A phenylalanine on a helix, with a leucine beside it and two arginines a turn away, is the landmark of this site on a metal-dependent HD superfamily phosphohydrolase from Hymenobacter. Nearby lie a nonpolar loop leading into that helix and a more polar loop bearing two further arginines.

The target sequence: MVTTTTLAARWQRLTTPILSDKALQSATYKQLEAAYGGSDRHYHALPHIRALLDAVEHHGVLVQDREVVELAIWFHDVVYSPRRSDNETRSAAQALEFLQYTNLSVARQQRVAFLIERTQDHTQPQPADPDLHFFLDADLQILGATESDYWQYARQVRQEYRLIPDFLYRRGRRQVLEKLLNTPLLYHTAAFRDRLAAPPRRNLQAELKAWANGGV

The starting design, a 93-residue helical minibinder: MISLRELFREWKKKYFLNKQFLKLMEEMVEKYGDYSPQELLQIFKEVFLENKDKLDWGALFQYMLFFHDYLIKNGITEKEIKEVDKEIEKEYD

Predicted structure:
Amino acid sequence: MVTTTTLAARWQRLTTPILSDKALQSATYKQLEAAYGGSDRHYHALPHIRALLDAVEHHGVLVQDREVVELAIWFHDVVYSPRRSDNETRSAAQALEFLQYTNLSVARQQRVAFLIERTQDHTQPQPADPDLHFFLDADLQILGATESDYWQYARQVRQEYRLIPDFLYRRGRRQVLEKLLNTPLLYHTAAFRDRLAAPPRRNLQAELKAWANGGV
Amino acid sequence: MISLRELFREWKKKYFLNKQFLKLMEEMVEKYGDYSPQELLQIFKEVFLENKDKLDWGALFQYMLFFHDYLIKNGITEKEIKEVDKEIEKEYD
């Protein structure tokens, strides 16, 4: 059932209770669709958004404020460029620009922005915040996917950085992979740790090994 | 076709840029802003190598992204760019 529902229908279901302006509702969906559908989006595209929304459907009992978490999902990569170091801040700002016209309280609007901004570094210390924990774990669920799905993700990210030569990409990618491997509790929630198709450590180490074979 | 100066202006408007990258690019636009894309293909390599030990990884990353963007937009082929990247790699460490 969930996997056959269109993203447009999911957006409408999410936003109809919080926004009466149908023109703004439709225009915002078109902006999101255009952003995630850009020709330079390979991993950070609509399938990524769908995967996170599906995680909310499957684990909804773990989510305290579902509207806030889903809004964060929709906006969290809406600004994405390898040329930027402030993607998450800009994505949060774009979310706030839309949310000011909804019936969400200022506190809940700031919660959406906060969740988005925390995706800048999943490995930093995080507060004891169940919805943040769920959101960050869902964003990283690809690390525990099957070997096949993991490598598709890794190739898609490489393609998004295609303008960077291998020697420089390899250095940056190795640093990210090593940081993730050195994070003792990468997934904050037992639900995600218990339901992964493969150990993320295996996937991360396999990619690290592949880059080492190309030298430094 | 786009000039070095025009592309740098676009990047400054669109992106949050590393301070070391900004300083280097201000100098390059002043010094090389009127050079052809073909001339800049070799110059970007030379300047990268001169600065590889002075700049942090983030600045080197933005520098490579910027010049690849510039060169592609000005008709330099990916093959030509990759050949120069290989030359850089041999000396980068």

In the starting complex, the binder's fifth helix lay against that phenylalanine, target Phe167. Its fourth helix reached from target Leu168 to Arg83, while its first helix and the following loop met target Arg83, Arg84 and Asp86. All structures and binding effects here were computed, so experiments might show something different. Each step made substitutions in the running best binder and was compared with it.

The first step, Phe16→Tyr + Leu65→Ile, left predicted binding about the same. In the binder's loop, tyrosine rested against target Asp86 as phenylalanine had. On the fourth helix, isoleucine kept the contacts with target Pro82, Arg83 and Ile164 and added Leu163. Neither conservative substitution was kept.

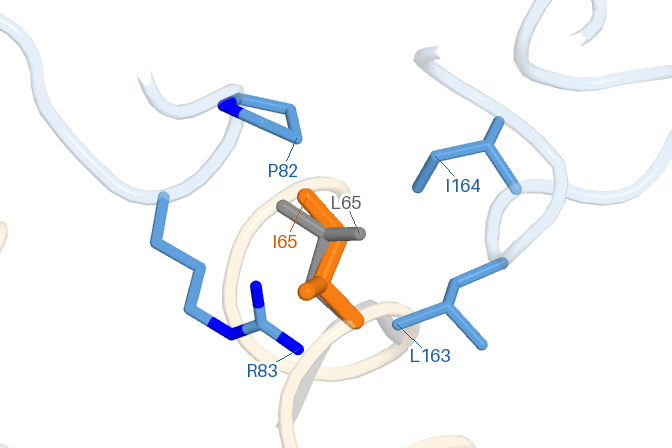
Leu65→Ile, with the old side chain in gray, the new one in orange and target Pro82, Arg83, Leu163 and Ile164 in blue. In every panel, a dashed line is a polar contact in that particular model; the description keeps to bonds found in a majority of the models.

Phe48→Asp + Leu65→Phe gave a far poorer predicted binder, which could not be placed reliably on the target. Binder Phe48, on the third helix, had lain against target Phe167. A charge in that nonpolar spot or crowding at position 65 could have been responsible.

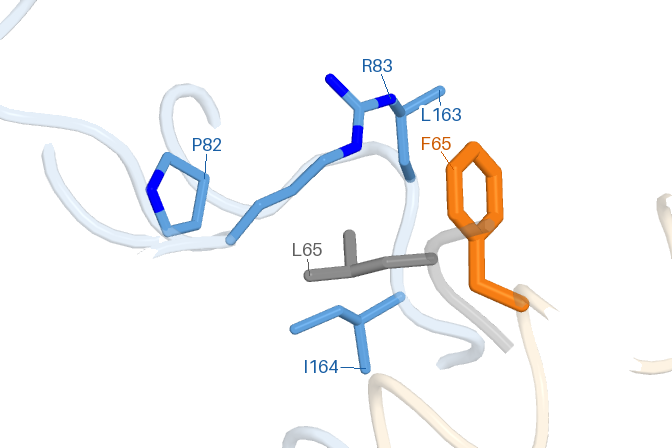
Leu65→Phe with target Pro82, Arg83, Leu163 and Ile164.

With Leu65→Ala + Ile72→Leu, expected affinity hardly moved. Alanine gave up the packing against target Pro82, Arg83 and Ile164, and position 72, further along the fourth helix, lost a faint contact with target Leu163. Those contacts seemed dispensable here, and the start remained the running best.

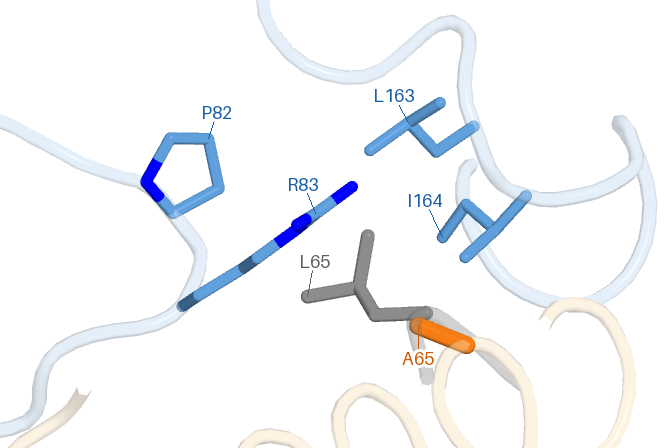
Leu65→Ala with target Pro82, Arg83, Leu163 and Ile164.

Leu60→Gln produced a far better predicted binder and became the running best. Leucine at this fourth-helix position had only grazed target Leu168, whereas glutamine settled against it. A polar amide may also suit the neighborhood of target Arg171, although the small change in contacts does not fully explain so large a gain.

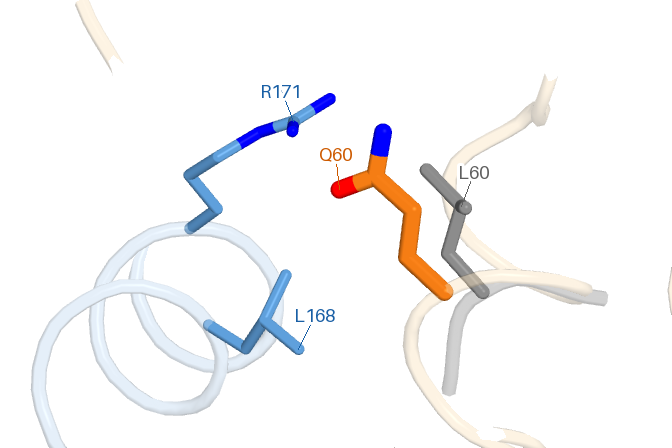
Leu60→Gln with target Leu168 and Arg171.

Tyr35→Lys + Phe67→Arg was expected to enhance affinity, and both were carried forward. Loop position 35 had no lasting target contact before or after, while the new arginine on the fourth helix just brushed target Pro165. Binder Asp69 gained packing against target Arg83, and binder His68 lost its hydrogen bond to the backbone of target Leu163. These shifts offer no clear explanation.

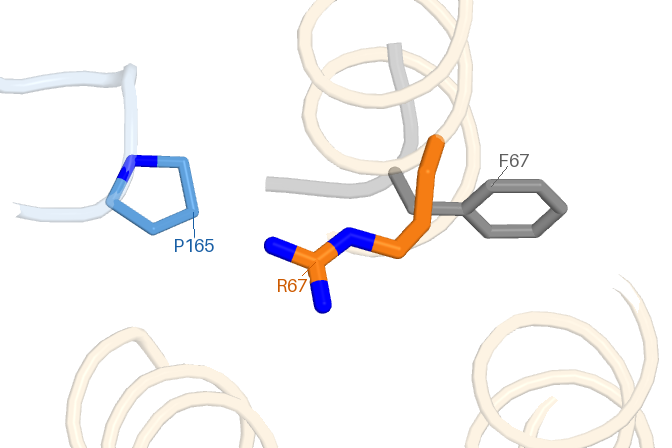
Phe67→Arg with target Pro165.

Glu89→Leu + Tyr92→Leu made a poorer predicted binder. Both leucines, on the fifth helix, still touched target Phe167, though Leu89 did so only lightly. Gone were the salt bridge from binder Glu89 to target Arg170 and the hydrogen bond from binder Tyr92 to target Arg171, suggesting that at least one polar link mattered.

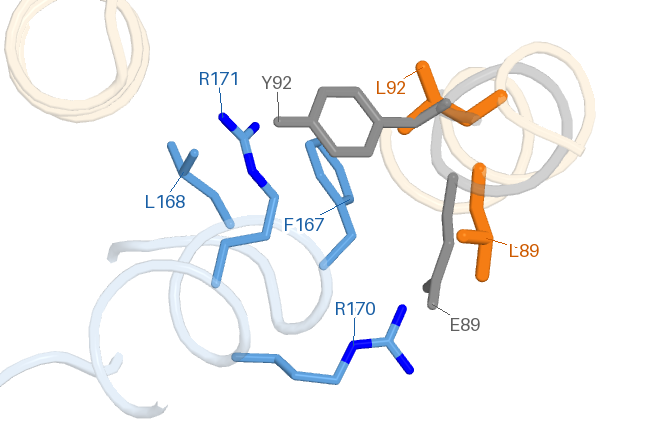
Glu89→Leu + Tyr92→Leu with target Phe167, Leu168, Arg170 and Arg171.

Predicted binding was essentially unchanged by Phe61→Val + Asp69→Lys, and the pair was dropped. On the fourth helix, Phe61 had touched target Pro82, Tyr161 and Ile164, while valine met Ile164 and Leu168. Lysine forfeited the salt bridge to target Arg83. New hydrogen bonds, from binder Gln62 and the Phe16 backbone to the backbone of target Arg83 and Ser85 respectively, may have offset the losses.

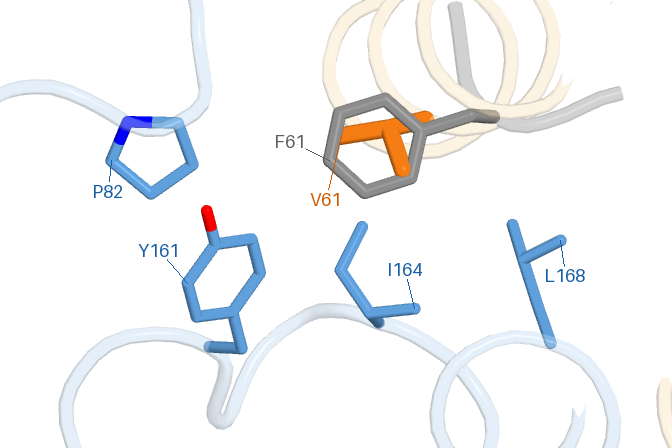
Phe61→Val with target Pro82, Tyr161, Ile164 and Leu168.

Phe16→Gly + Phe61→Ala yielded a better predicted binder, the new running best. Glycine traded packing against target Asp86 for backbone hydrogen bonds with target Ser85, and alanine only skimmed target Ile164 and Leu168. Binder Trp57 exchanged contact with target Arg171 for Tyr161, and binder Gln62 bonded to the backbone of target Arg83, although binder Gln60 lost a hydrogen bond to target Arg171. Removing two rings perhaps let the surfaces fit more closely, but neither substitution can be credited alone.

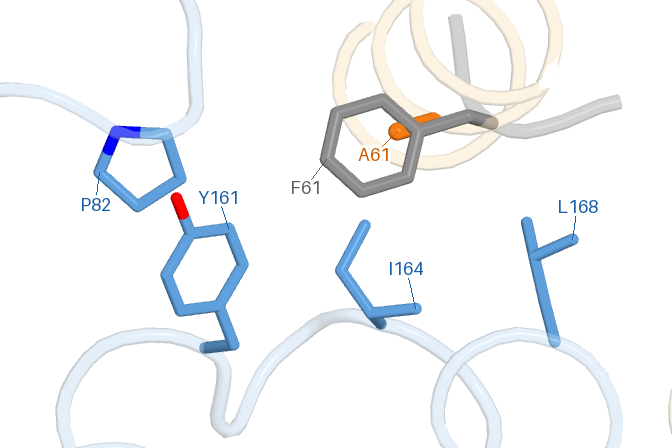
Phe61→Ala with target Pro82, Tyr161, Ile164 and Leu168.

Ala61→Phe + Glu89→Phe was expected to reduce affinity. The restored ring at 61 reached target Tyr161, Ile164, Leu168 and Tyr169, but binder Trp57 lost its contact with target Tyr161 and its hydrogen bond to the Leu168 backbone. Binder Phe89 stayed against target Phe167 without the salt bridge to Arg170. Either loss could have outweighed the added packing.

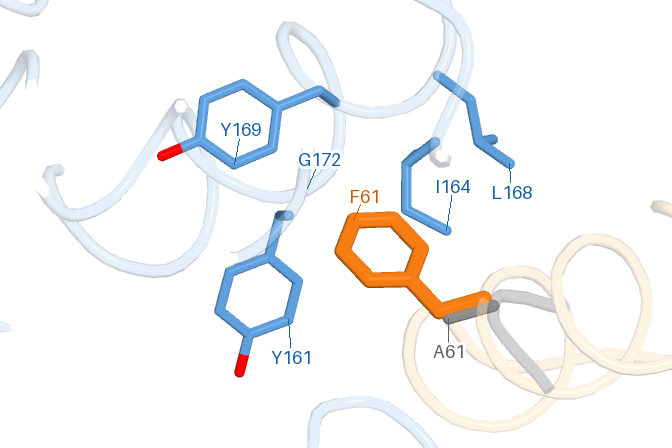
Ala61→Phe with target Tyr161, Ile164, Leu168, Tyr169 and Gly172.

Trp11→Glu + Gln60→Glu resulted in a poorer predicted binder. On the first helix, Glu11 replaced tryptophan's packing against target Arg83 with a salt bridge, and binder Glu60 paired with target Arg171 while still touching Leu168. Binder Tyr15 also came away from target Arg83. Exposed salt bridges often repay little of the cost of shedding water, which may be why these did not make up for the lost aromatic contacts.

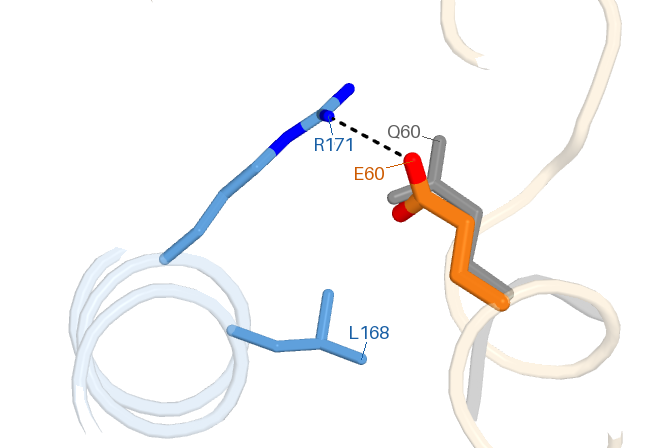
Gln60→Glu with target Leu168 and Arg171.

Expected affinity fell with Leu65→Phe + Glu89→Leu. Phenylalanine kept all of leucine's partners and added target Tyr161, while binder Leu89 lay against target Phe167 but could not pair with Arg170. Each variant lacking Glu89 had now fared worse, which points to its salt bridge, though a second substitution was always present.

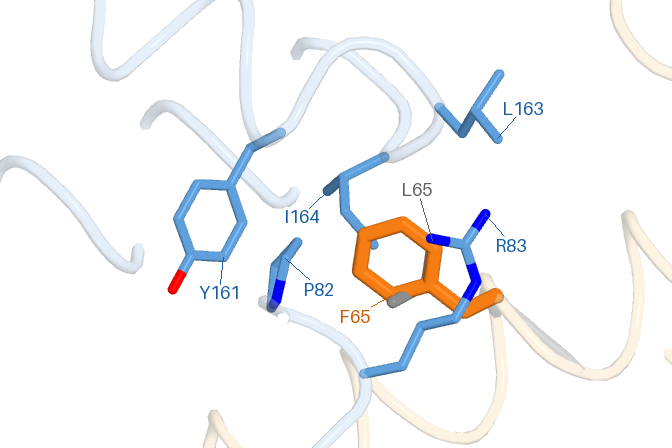
Leu65→Phe with target Pro82, Arg83, Tyr161, Leu163 and Ile164.

Tyr92→Phe was a comparable predicted binder and was not kept. The ring still rested on target Phe167 and Arg171, so the tyrosine hydroxyl apparently contributed little in this design.

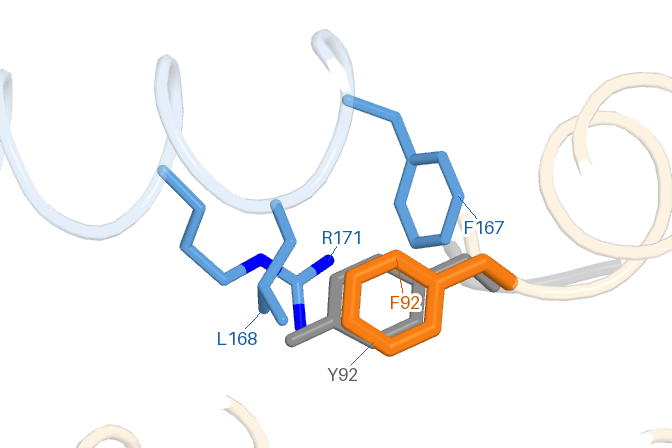
Tyr92→Phe with target Phe167, Leu168 and Arg171.

Gly16→Asp + Trp57→Ser was expected to reduce affinity sharply. Aspartate retained only part of glycine's hydrogen bonding with target Ser85 and brought a negative charge up against target Asp86. On the fourth helix, Trp57 had covered target Tyr161, Leu168 and Gly172 and bonded to the Leu168 backbone, whereas serine scarcely reached target Gln175. Both charge repulsion and the missing ring are plausible causes.

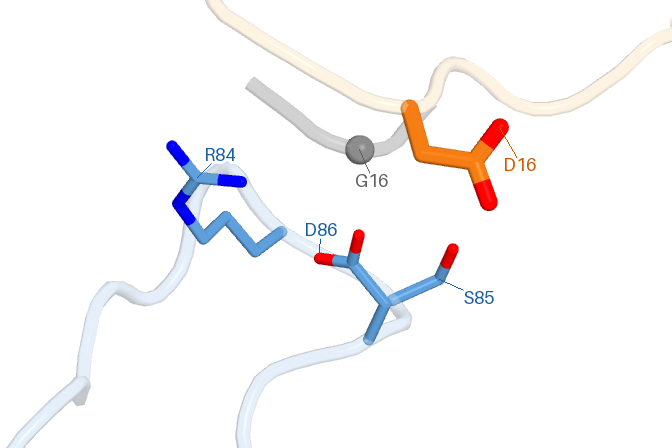
Gly16→Asp with target Arg84, Ser85 and Asp86.

After Tyr92→Val, predicted binding stayed level, and the running best stood. Valine held on to target Phe167 but not Arg171. In possible compensation, binder Phe48 gained contact with target Phe167 and binder Gln60 formed a hydrogen bond to target Arg171.

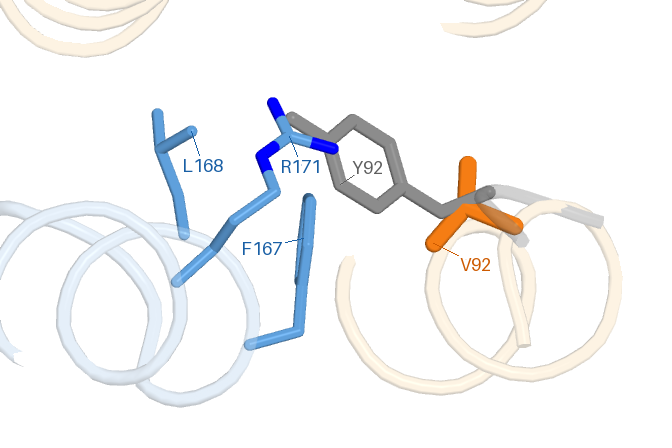
Tyr92→Val with target Phe167, Leu168 and Arg171.

Tyr15→Gln made little difference to expected affinity and was set aside. This loop tyrosine had leaned on target Arg83 and Arg84, while glutamine made only glancing contact with Arg84. Binder Gln62 picked up packing against target Arg83, perhaps covering part of the loss.

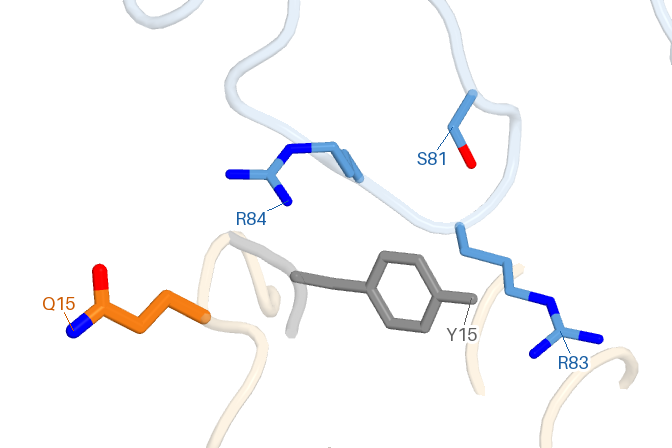
Tyr15→Gln with target Ser81, Arg83 and Arg84.

Met64→Leu was neither a better nor a poorer predicted binder, so methionine stayed. From the fourth helix, leucine kept target Pro165 and swapped Leu168 for Phe167, seemingly an even trade of nonpolar contacts.

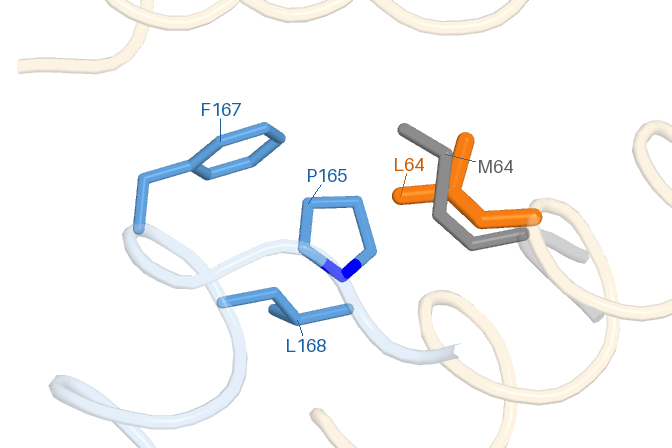
Met64→Leu with target Pro165, Phe167 and Leu168.

Tyr92→Ile left expected affinity about where it was and was not adopted. Like valine, isoleucine touched only target Phe167, while binder Phe48 and Gln60 engaged target Phe167 and Arg171 respectively. This tolerance suggests that the earlier Glu89→Leu + Tyr92→Leu pair suffered mainly at position 89.

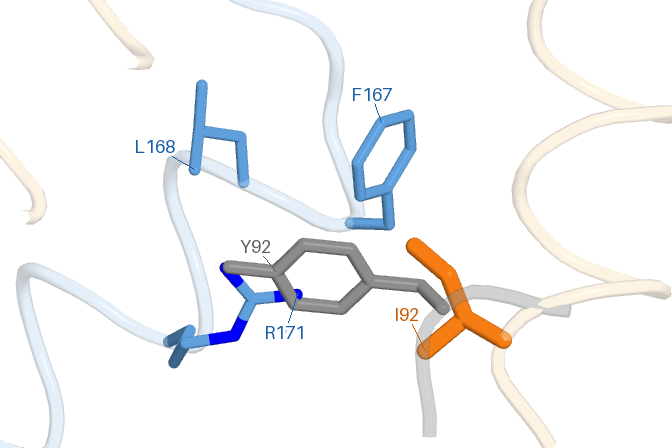
Tyr92→Ile with target Phe167, Leu168 and Arg171.

The best design overall carried Phe16→Gly + Tyr35→Lys + Leu60→Gln + Phe61→Ala + Phe67→Arg. It was a far better predicted binder than the start, with a confidently modelled interface.

Its sequence: MISLRELFREWKKKYGLNKQFLKLMEEMVEKYGDKSPQELLQIFKEVFLENKDKLDWGAQAQYMLFRHDYLIKNGITEKEIKEVDKEIEKEYD

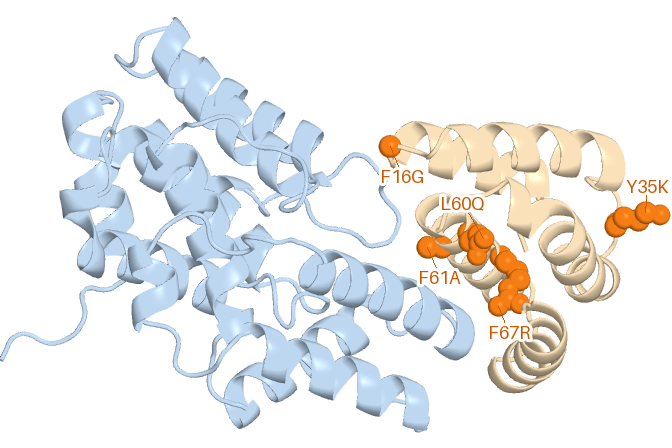
The whole final complex, with the target in pale blue, the binder in pale orange and the side chains that differ from the start as orange spheres.

Against this target, the predictions favored a fourth helix fitted around target Tyr161 and Leu168. The clearest preference was glutamine over leucine at binder position 60, the only gain traced to a single substitution. Paired substitutions supported a large aromatic tryptophan at 57, a small residue at 61, a glutamate at 89 to meet target Arg170, and a glycine at 16 whose backbone could bond to target Ser85. More tentatively, they favored tryptophan at 11 against target Arg83.

Binder position 92 accepted aromatic or branched nonpolar side chains against target Phe167, position 64 took methionine or leucine, and position 15 took tyrosine or glutamine. The predictions disfavored designs that removed Glu89 or put phenylalanine at 65, along with the pairs that placed glutamates at 11 and 60, aspartate at 48 near target Phe167, or aspartate at 16 beside target Asp86 while giving up binder Trp57.